Mutating an antibody Fv against a YCII-related domain-containing protein

The target, a YCII-related domain-containing protein: MSRKIKLIWDFRGPASAKTAEHHEIHLKEYIAIEKLPLNITGFSILNDMHATAFMVVTDENMIQVRDALKPHRGEVYEG

The starting Fv (chains numbered sequentially, with heavy residues marked H:, light residues L: and target residues unprefixed): VH: QVQLQESGAGLVKPSETLSLTCGVAGGSISNYAWSWIRQPPGKGLEWIGEIFYSGITDYNPSLKSRVTISVDTSKSQFSLKLSSVTAADTAVYYCARDRGRRSWVFNFAYWGQGTLVTVSS VL: DIQMTQSPSILSASVGDRVTITCRASQSIGTRLAWYQQKPGKAPTLVIYDASSLQSGVPSRFSGTESGTEFTLTISSLQPDDFATYYCQQSDGYTATFGQGTKLEIK

Backbone model:
Amino acid sequence: MSRKIKLIWDFRGPASAKTAEHHEIHLKEYIAIEKLPLNITGFSILNDMHATAFMVVTDENMIQVRDALKPHRGEVYEG
Amino acid sequence: QVQLQESGAGLVKPSETLSLTCGVAGGSISNYAWSWIRQPPGKGLEWIGEIFYSGITDYNPSLKSRVTISVDTSKSQFSLKLSSVTAADTAVYYCARDRGRRSWVFNFAYWGQGTLVTVSS
Amino acid sequence: DIQMTQSPSILSASVGDRVTITCRASQSIGTRLAWYQQKPGKAPTLVIYDASSLQSGVPSRFSGTESGTEFTLTISSLQPDDFATYYCQQSDGYTATFGQGTKLEIK
């Protein structure tokens, strides 16, 4: 079974929450356009100046998406 | 608390392959990013590469053609192979892990003690 | 590729001094910079991560700041235990690069 990787973008500043929410929309569009096998995305507001967005990819798509969308970090997805 | 320990031959002949293993105790090897870093005597630190999770690797571009990093989860070990060594590869070799369960962040909070590898005839 | 220029190469100072060590990146790296302390014969230890965050167990006299592509490590009141070599390290993209180091010596 392919392992799943959570790709994460960090956004900082007073517009971070709105930027993260908007970025998730772009992630969903990318998934649909590229016909990726997983449609798992989200965003989180950590504080007034920091929010994140994420998408989950399989091992076989990770390099393609990493190179295209430039996430800031990755971690194992267990969900 | 996770503990790292380098092991392998301390003397390697020119043109041969340097091979090291990092043993991981006190924690899981899965779900973390693991790096090799070296330091020639009297000089600075050089990151060699990282292995993450299912074998996703990233290598220092200057070494990429000669480096292989692999993981053996059943032995709780990860390893370094550096081919075609010269005297310039003489260094203390460290294994290290990031602070958290992440890749591409490179905040090395956990280090092995280091092992000297000398390349000499 | 991103190059890190660390200065000075050697810094002489006395106990109680305020000292600063500088790293400059060749292009923007955001806050993805760490600082390490290394004593002779020992592995490096993490001091600062994410440009300004203090690693657990590190004394509060250490701090990190950033301005554009220039990053500084400050020790507000130098202690005997602080004489060591310091390295910055960038982590932008999917690789890591260390600065060449600063040796902090007793004056």

Every structure and binding effect described here was predicted by computation, not measured.

1. The first variant changed L:Tyr94 to Trp in CDR-L3. The tyrosine lay against the target's Arg66 and hydrogen-bonded to the backbone of Pro71. The mutation was predicted to impair binding severely, and the starting design remained the parent. No reliable pose emerged, but tryptophan is bulkier and lacks the hydroxyl, so it may have fitted poorly beside Pro71.

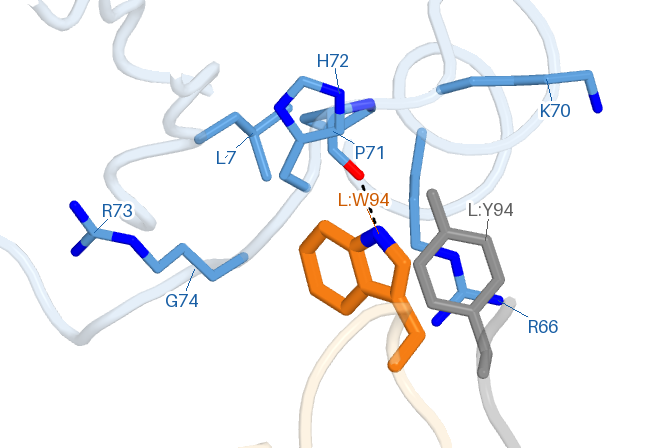
L:Tyr94 to Trp near Arg66, Lys70 and Pro71, with the old side chain gray, the new one orange and target residues blue. Only one of the repeated predictions is pictured each time, with dashes for its possible hydrogen bonds; only those that persist from model to model count as bonds in the text.

2. This variant combined H:Phe52 to Met in CDR-H2 with L:Arg32 to Asn in CDR-L1. The phenylalanine touched Glu75 and Val76, while the arginine hydrogen-bonded to the backbone of His72. Expected affinity fell sharply, and the pair was dropped. The complex could not be modelled with confidence. Losing either the flat ring or the arginine's reach could have been responsible.

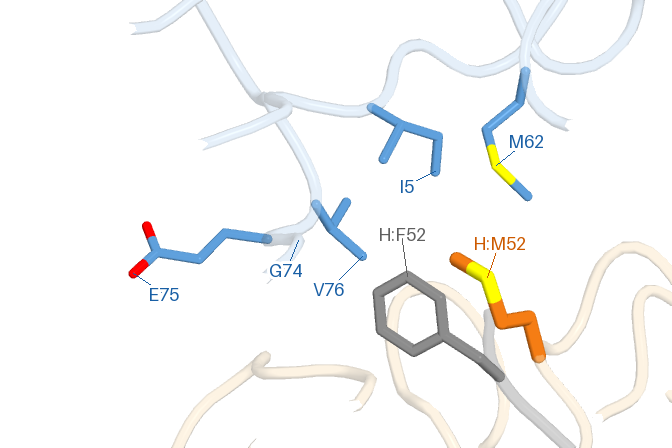
H:Phe52 to Met, with the target's Ile5, Glu75 and Val76.

3. In CDR-H3, H:Arg102 to Glu reversed the charge of a residue that only grazed Gly74 and Glu75. It was predicted to diminish binding greatly and was discarded. No dependable structure resulted, though an acid so near Glu75 may have been repelled.

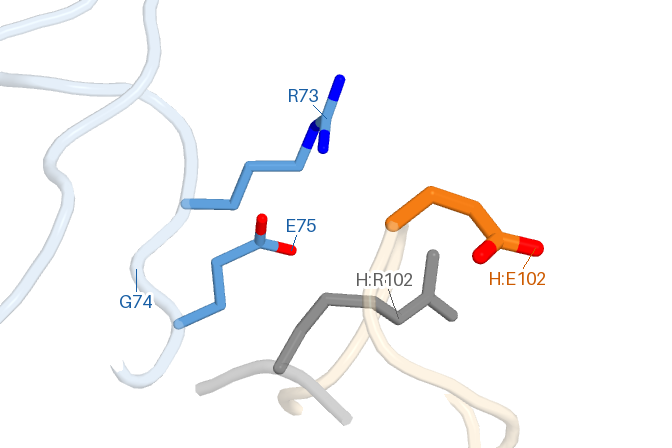
H:Arg102 to Glu, overlaid on the parent's pose beside Arg73, Gly74 and Glu75.

4. H:Asn31 to Met in CDR-H1 came with H:Trp104 to Asn in CDR-H3. H:Asn31 touched Val76 and hydrogen-bonded to Glu78, and the tryptophan nestled among Leu7, Met62, Arg66, Arg73 and Gly74. The modelled interface deteriorated badly, leaving no trustworthy pose, and neither mutation was kept. A small polar residue probably could not fill the tryptophan's place between helix and strands, although the two effects were not separated.

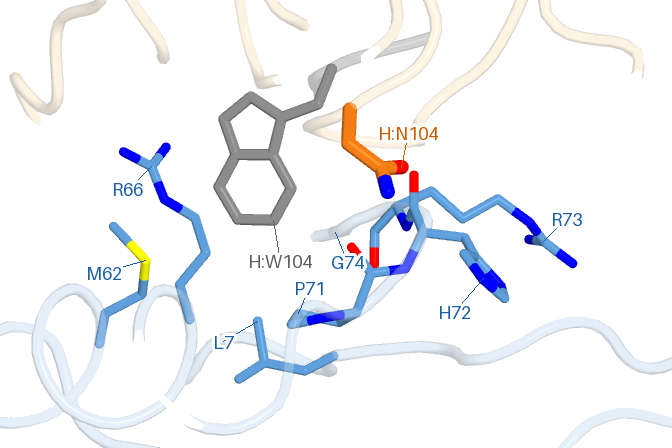
H:Trp104 to Asn, overlaid on the parent's pose among Leu7, Met62, Arg66 and Arg73.

5. H:Arg102 to Tyr put an aromatic ring where the arginine had brushed Gly74 and Glu75. A large loss of affinity was predicted, so the parent stood. The Fv could not be placed reliably. Since tyrosine is neutral, charge repulsion alone could not explain both results at this position; shape or the lost positive charge may also have mattered.

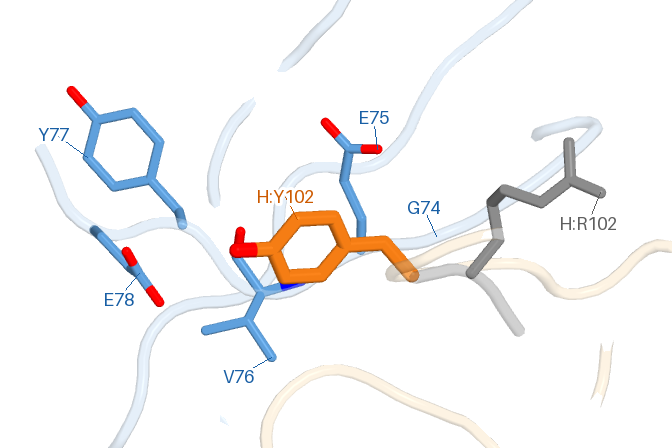
H:Arg102 to Tyr, superimposed on the parent's pose along Gly74 through Glu78.

6. The next variant paired H:Arg101 to Leu in CDR-H3 with L:Arg32 to Lys. The heavy-chain arginine formed a salt bridge with Glu78, and the light-chain one bonded to the His72 backbone. Together the mutations were expected to reduce affinity steeply, and both were rejected. No convincing pose was found. Leucine cannot form a salt bridge, and lysine keeps arginine's charge without its hydrogen-bonding geometry, so either could have contributed.

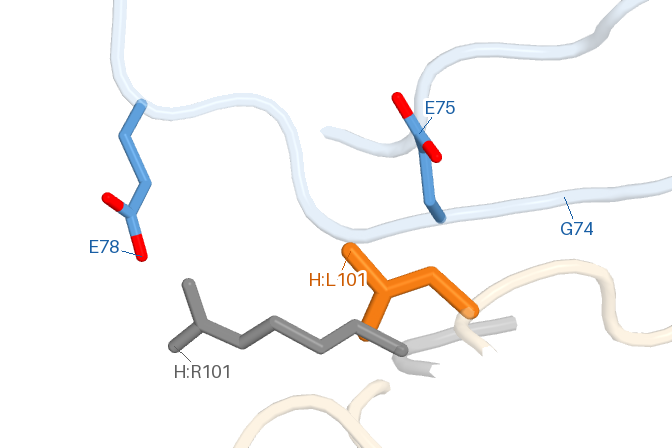
H:Arg101 to Leu, superimposed on the parent's pose near Gly74, Glu75 and Glu78.

7. H:Ser103 to Met altered a CDR-H3 residue whose backbone hydrogen-bonded to that of Gly74. It was predicted to boost binding, and this variant became the parent. Methionine preserved the bond and added packing against Ile5 and Gly74. Covering this nonpolar patch on the strands apparently outweighed losses elsewhere: H:Asn31 let go of Val76 and Glu78, and H:Tyr53 of Arg3. A contact made through the backbone can leave the side chain free to do more.

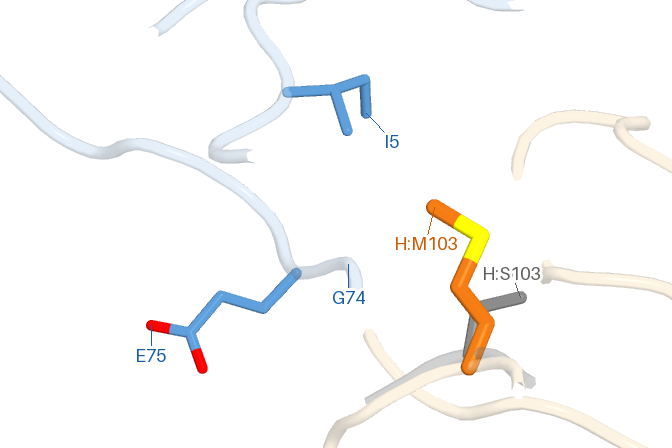
H:Ser103 to Met, with the target's Ile5, Gly74 and Glu75.

8. H:Trp104 to Gln was tried alone, replacing the ring that contacted Leu7, Met62, Arg66, Arg73 and Gly74. Predicted binding weakened drastically, and the tryptophan stayed. Although no reliable complex was obtained, this variant isolated the position. The broad indole likely supplied packing against nonpolar and arginine side chains that a flexible amide could not.

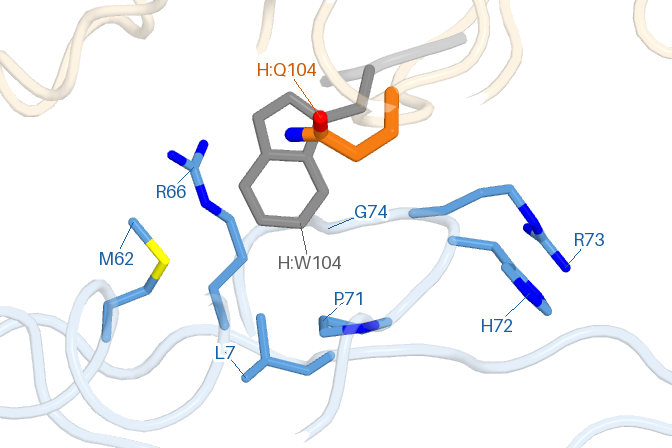
H:Trp104 to Gln, laid onto the parent's pose among Leu7, Met62, Arg66 and Arg73.

9. Two CDR-H2 mutations came together, H:Ser54 to Thr and H:Ile56 to Phe. The serine touched Arg3 and made a backbone hydrogen bond with it, and the isoleucine rested on Met62. The modelled interface improved, and both were carried forward. Threonine still touched Arg3, without the hydrogen bond in this model, while phenylalanine reached Ile63 as well as Met62. H:Asn31 also regained Val76. Wider hydrophobic coverage of the helix is a plausible reason, but neither mutation was tested alone.

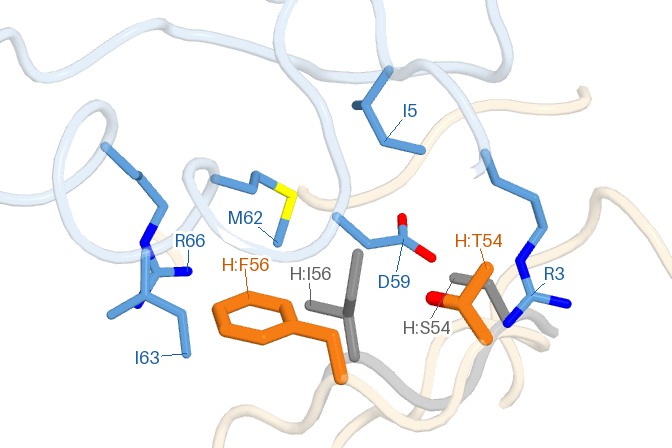
H:Ser54 to Thr and H:Ile56 to Phe, near Arg3, Met62 and Ile63.

10. H:Phe52 to Val replaced a ring that now leaned on Val76. The change was expected to reduce affinity and was not retained. Valine made no consistent contact with the target, probably because it was too short, and a new contact between H:Met103 and Glu75 evidently did not compensate.

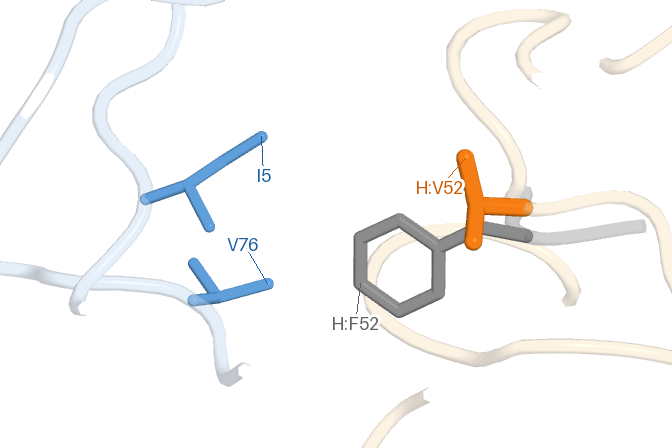
H:Phe52 to Val, with the target's Ile5 and Val76.

11. H:Arg102 to Ser was combined with L:Thr31 to Asn in CDR-L1. In this parent the arginine lay against Arg73 and Glu75, forming a salt bridge with the acid but sitting close to the positive charge of Arg73. The threonine scarcely reached Arg12. The pair was predicted to improve binding and gave the new parent. Serine touched Arg73 and hydrogen-bonded to Glu75, and asparagine settled against Arg12. Nearby, H:Phe52 shifted from Val76 to Glu75, H:Phe56 traded Ile63 for Ile5, and H:Tyr53 left Val76. Relief of charge repulsion, the added light-chain contact or both may explain the gain.

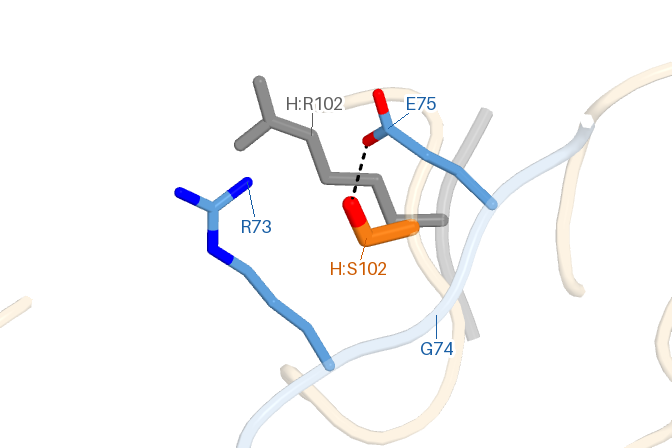
H:Arg102 to Ser, beside the target's Arg73, Gly74 and Glu75.

12. This variant changed H:Ser102 to Leu and H:Met103 to Leu. The serine contacted Arg73 and bonded to Glu75, while the methionine met Gly74 through packing and a backbone hydrogen bond. Computed binding was much poorer, so the parent was kept. H:Leu103 preserved the Gly74 interactions, but H:Leu102 merely touched Glu75. H:Phe52 moved from Glu75 to Ile5, and H:Phe56 from Ile5 to Ile63. Replacing a hydrogen-bond donor with hydrocarbon beside an acid was probably costly, though branching at H:Leu103 may also have hurt.

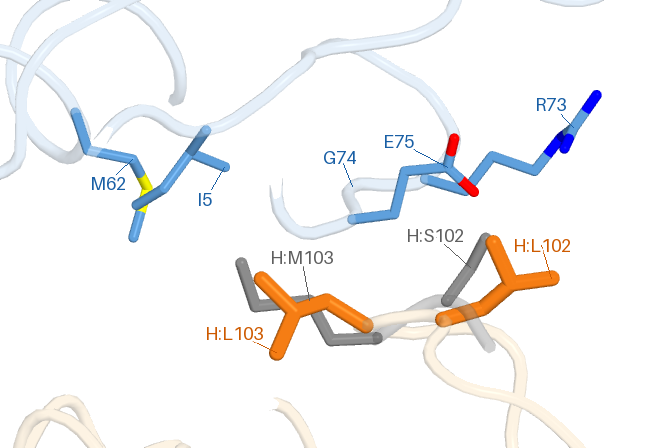
H:Ser102 to Leu and H:Met103 to Leu, near Ile5, Arg73, Gly74 and Glu75.

13. H:Ser102 to Lys accompanied H:Trp104 to Phe. The serine engaged Arg73 and Glu75, and the tryptophan occupied its site around Leu7, Met62 and Arg66. These mutations were predicted to diminish binding greatly and were set aside. Lysine formed a salt bridge with Glu75 but brought positive charge back beside Arg73. Phenylalanine kept the tryptophan's partners except Leu7. Contacts with Glu75 and Val76 were reshuffled, and H:Met103 regained Ile5. Repulsion and a less completely filled site may together have outweighed the salt bridge.

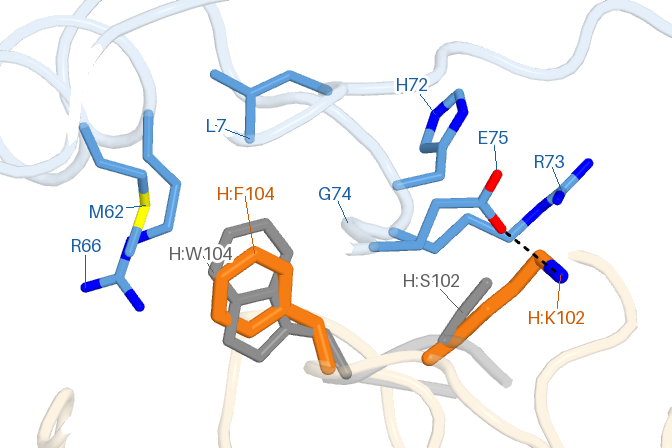
H:Ser102 to Lys and H:Trp104 to Phe, with Leu7, Met62, Arg73 and Glu75.

14. H:Trp104 to Phe was next paired with L:Tyr94 to Phe. The tryptophan had the same neighbours as before, and the tyrosine lay along Arg66, Lys70 and Pro71, bonding to the Pro71 backbone. The modelled interface deteriorated, and the parent was unchanged. Both rings retained most of their packing, but the Leu7 contact and the Pro71 hydrogen bond vanished, suggesting that ring size, the hydroxyl or both mattered. Elsewhere, L:Asn31 lost Arg12, H:Phe52 and H:Tyr53 replaced H:Asn31 at Val76, and H:Met103 reached Ile5.

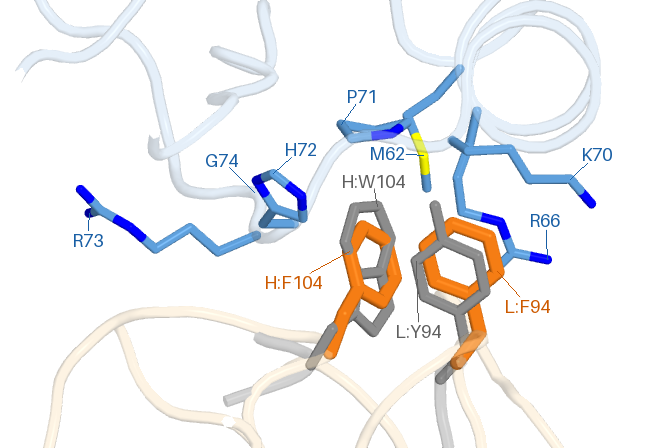
H:Trp104 to Phe and L:Tyr94 to Phe, with Met62, Arg66, Lys70 and Pro71.

15. H:Phe56 to Ala was made alongside H:Arg101 to Trp. The phenylalanine covered Ile5, Asp59 and Met62, whereas the arginine by now only skimmed Gly74, Glu75 and Val76. Lower affinity was expected, and the variant was not adopted. Alanine hardly reached Met62, tryptophan hydrogen-bonded to Glu75, and H:Met103 picked up Ile5 and Met62. These gains probably failed to replace the lost ring, although the bulky tryptophan may have carried its own cost.

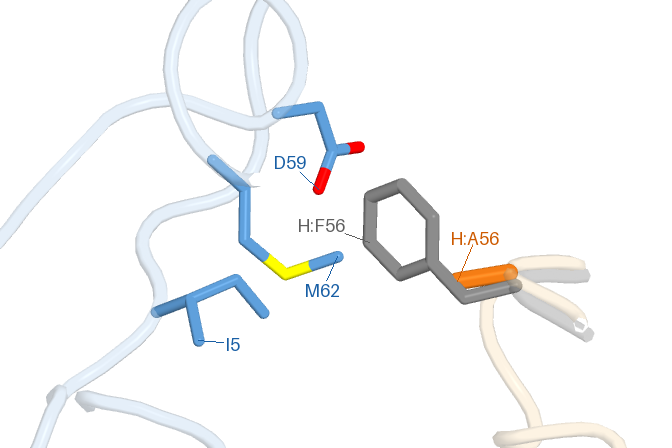
H:Phe56 to Ala, with the target's Ile5, Asp59 and Met62.

The best design was variant 11, which carried H:Ser54 to Thr, H:Ile56 to Phe, H:Arg102 to Ser, H:Ser103 to Met and L:Thr31 to Asn. Its interface was modelled with confidence, and it was predicted to bind far better than the starting Fv.

Its sequence: VH: QVQLQESGAGLVKPSETLSLTCGVAGGSISNYAWSWIRQPPGKGLEWIGEIFYTGFTDYNPSLKSRVTISVDTSKSQFSLKLSSVTAADTAVYYCARDRGRSMWVFNFAYWGQGTLVTVSS VL: DIQMTQSPSILSASVGDRVTITCRASQSIGNRLAWYQQKPGKAPTLVIYDASSLQSGVPSRFSGTESGTEFTLTISSLQPDDFATYYCQQSDGYTATFGQGTKLEIK

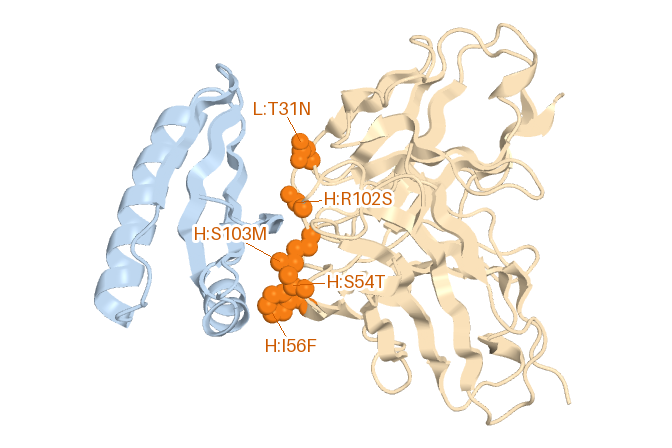
The final complex, with the target pale blue, the Fv pale orange and side chains that differ from the start as orange spheres.

Against this target, the predictions favored an interface built around H:Trp104, set between the helix bearing Met62 and Arg66 and the strands bearing Leu7 and Gly74. Beside it, they favored tyrosine at L:94, which could both pack and bond to the Pro71 backbone. Methionine at H:103, with its backbone paired to Gly74, was the only gain isolated by a single mutation. Aromatic rings suited H:52 and H:56, and a small, neutral hydrogen-bond donor suited H:102, between the opposite charges of Arg73 and Glu75. The gains at H:56 and H:102 were shared, respectively, with H:Thr54 against Arg3 and L:Asn31 against Arg12. The salt bridge from H:Asp58 to Arg66 and the contact of H:Val105 with Arg73 appeared in both the starting and final models but were never tested.

The predictions disfavored shrinking H:Trp104, especially to a polar residue, shortening H:Phe52 and enlarging L:Tyr94. Variants with Glu, Tyr, Leu or Lys at H:102 also fared poorly. Removing the ring at H:56 or the hydroxyl at L:94, or replacing H:Arg101 or L:Arg32, looked unfavorable too, though that evidence came only from paired mutations.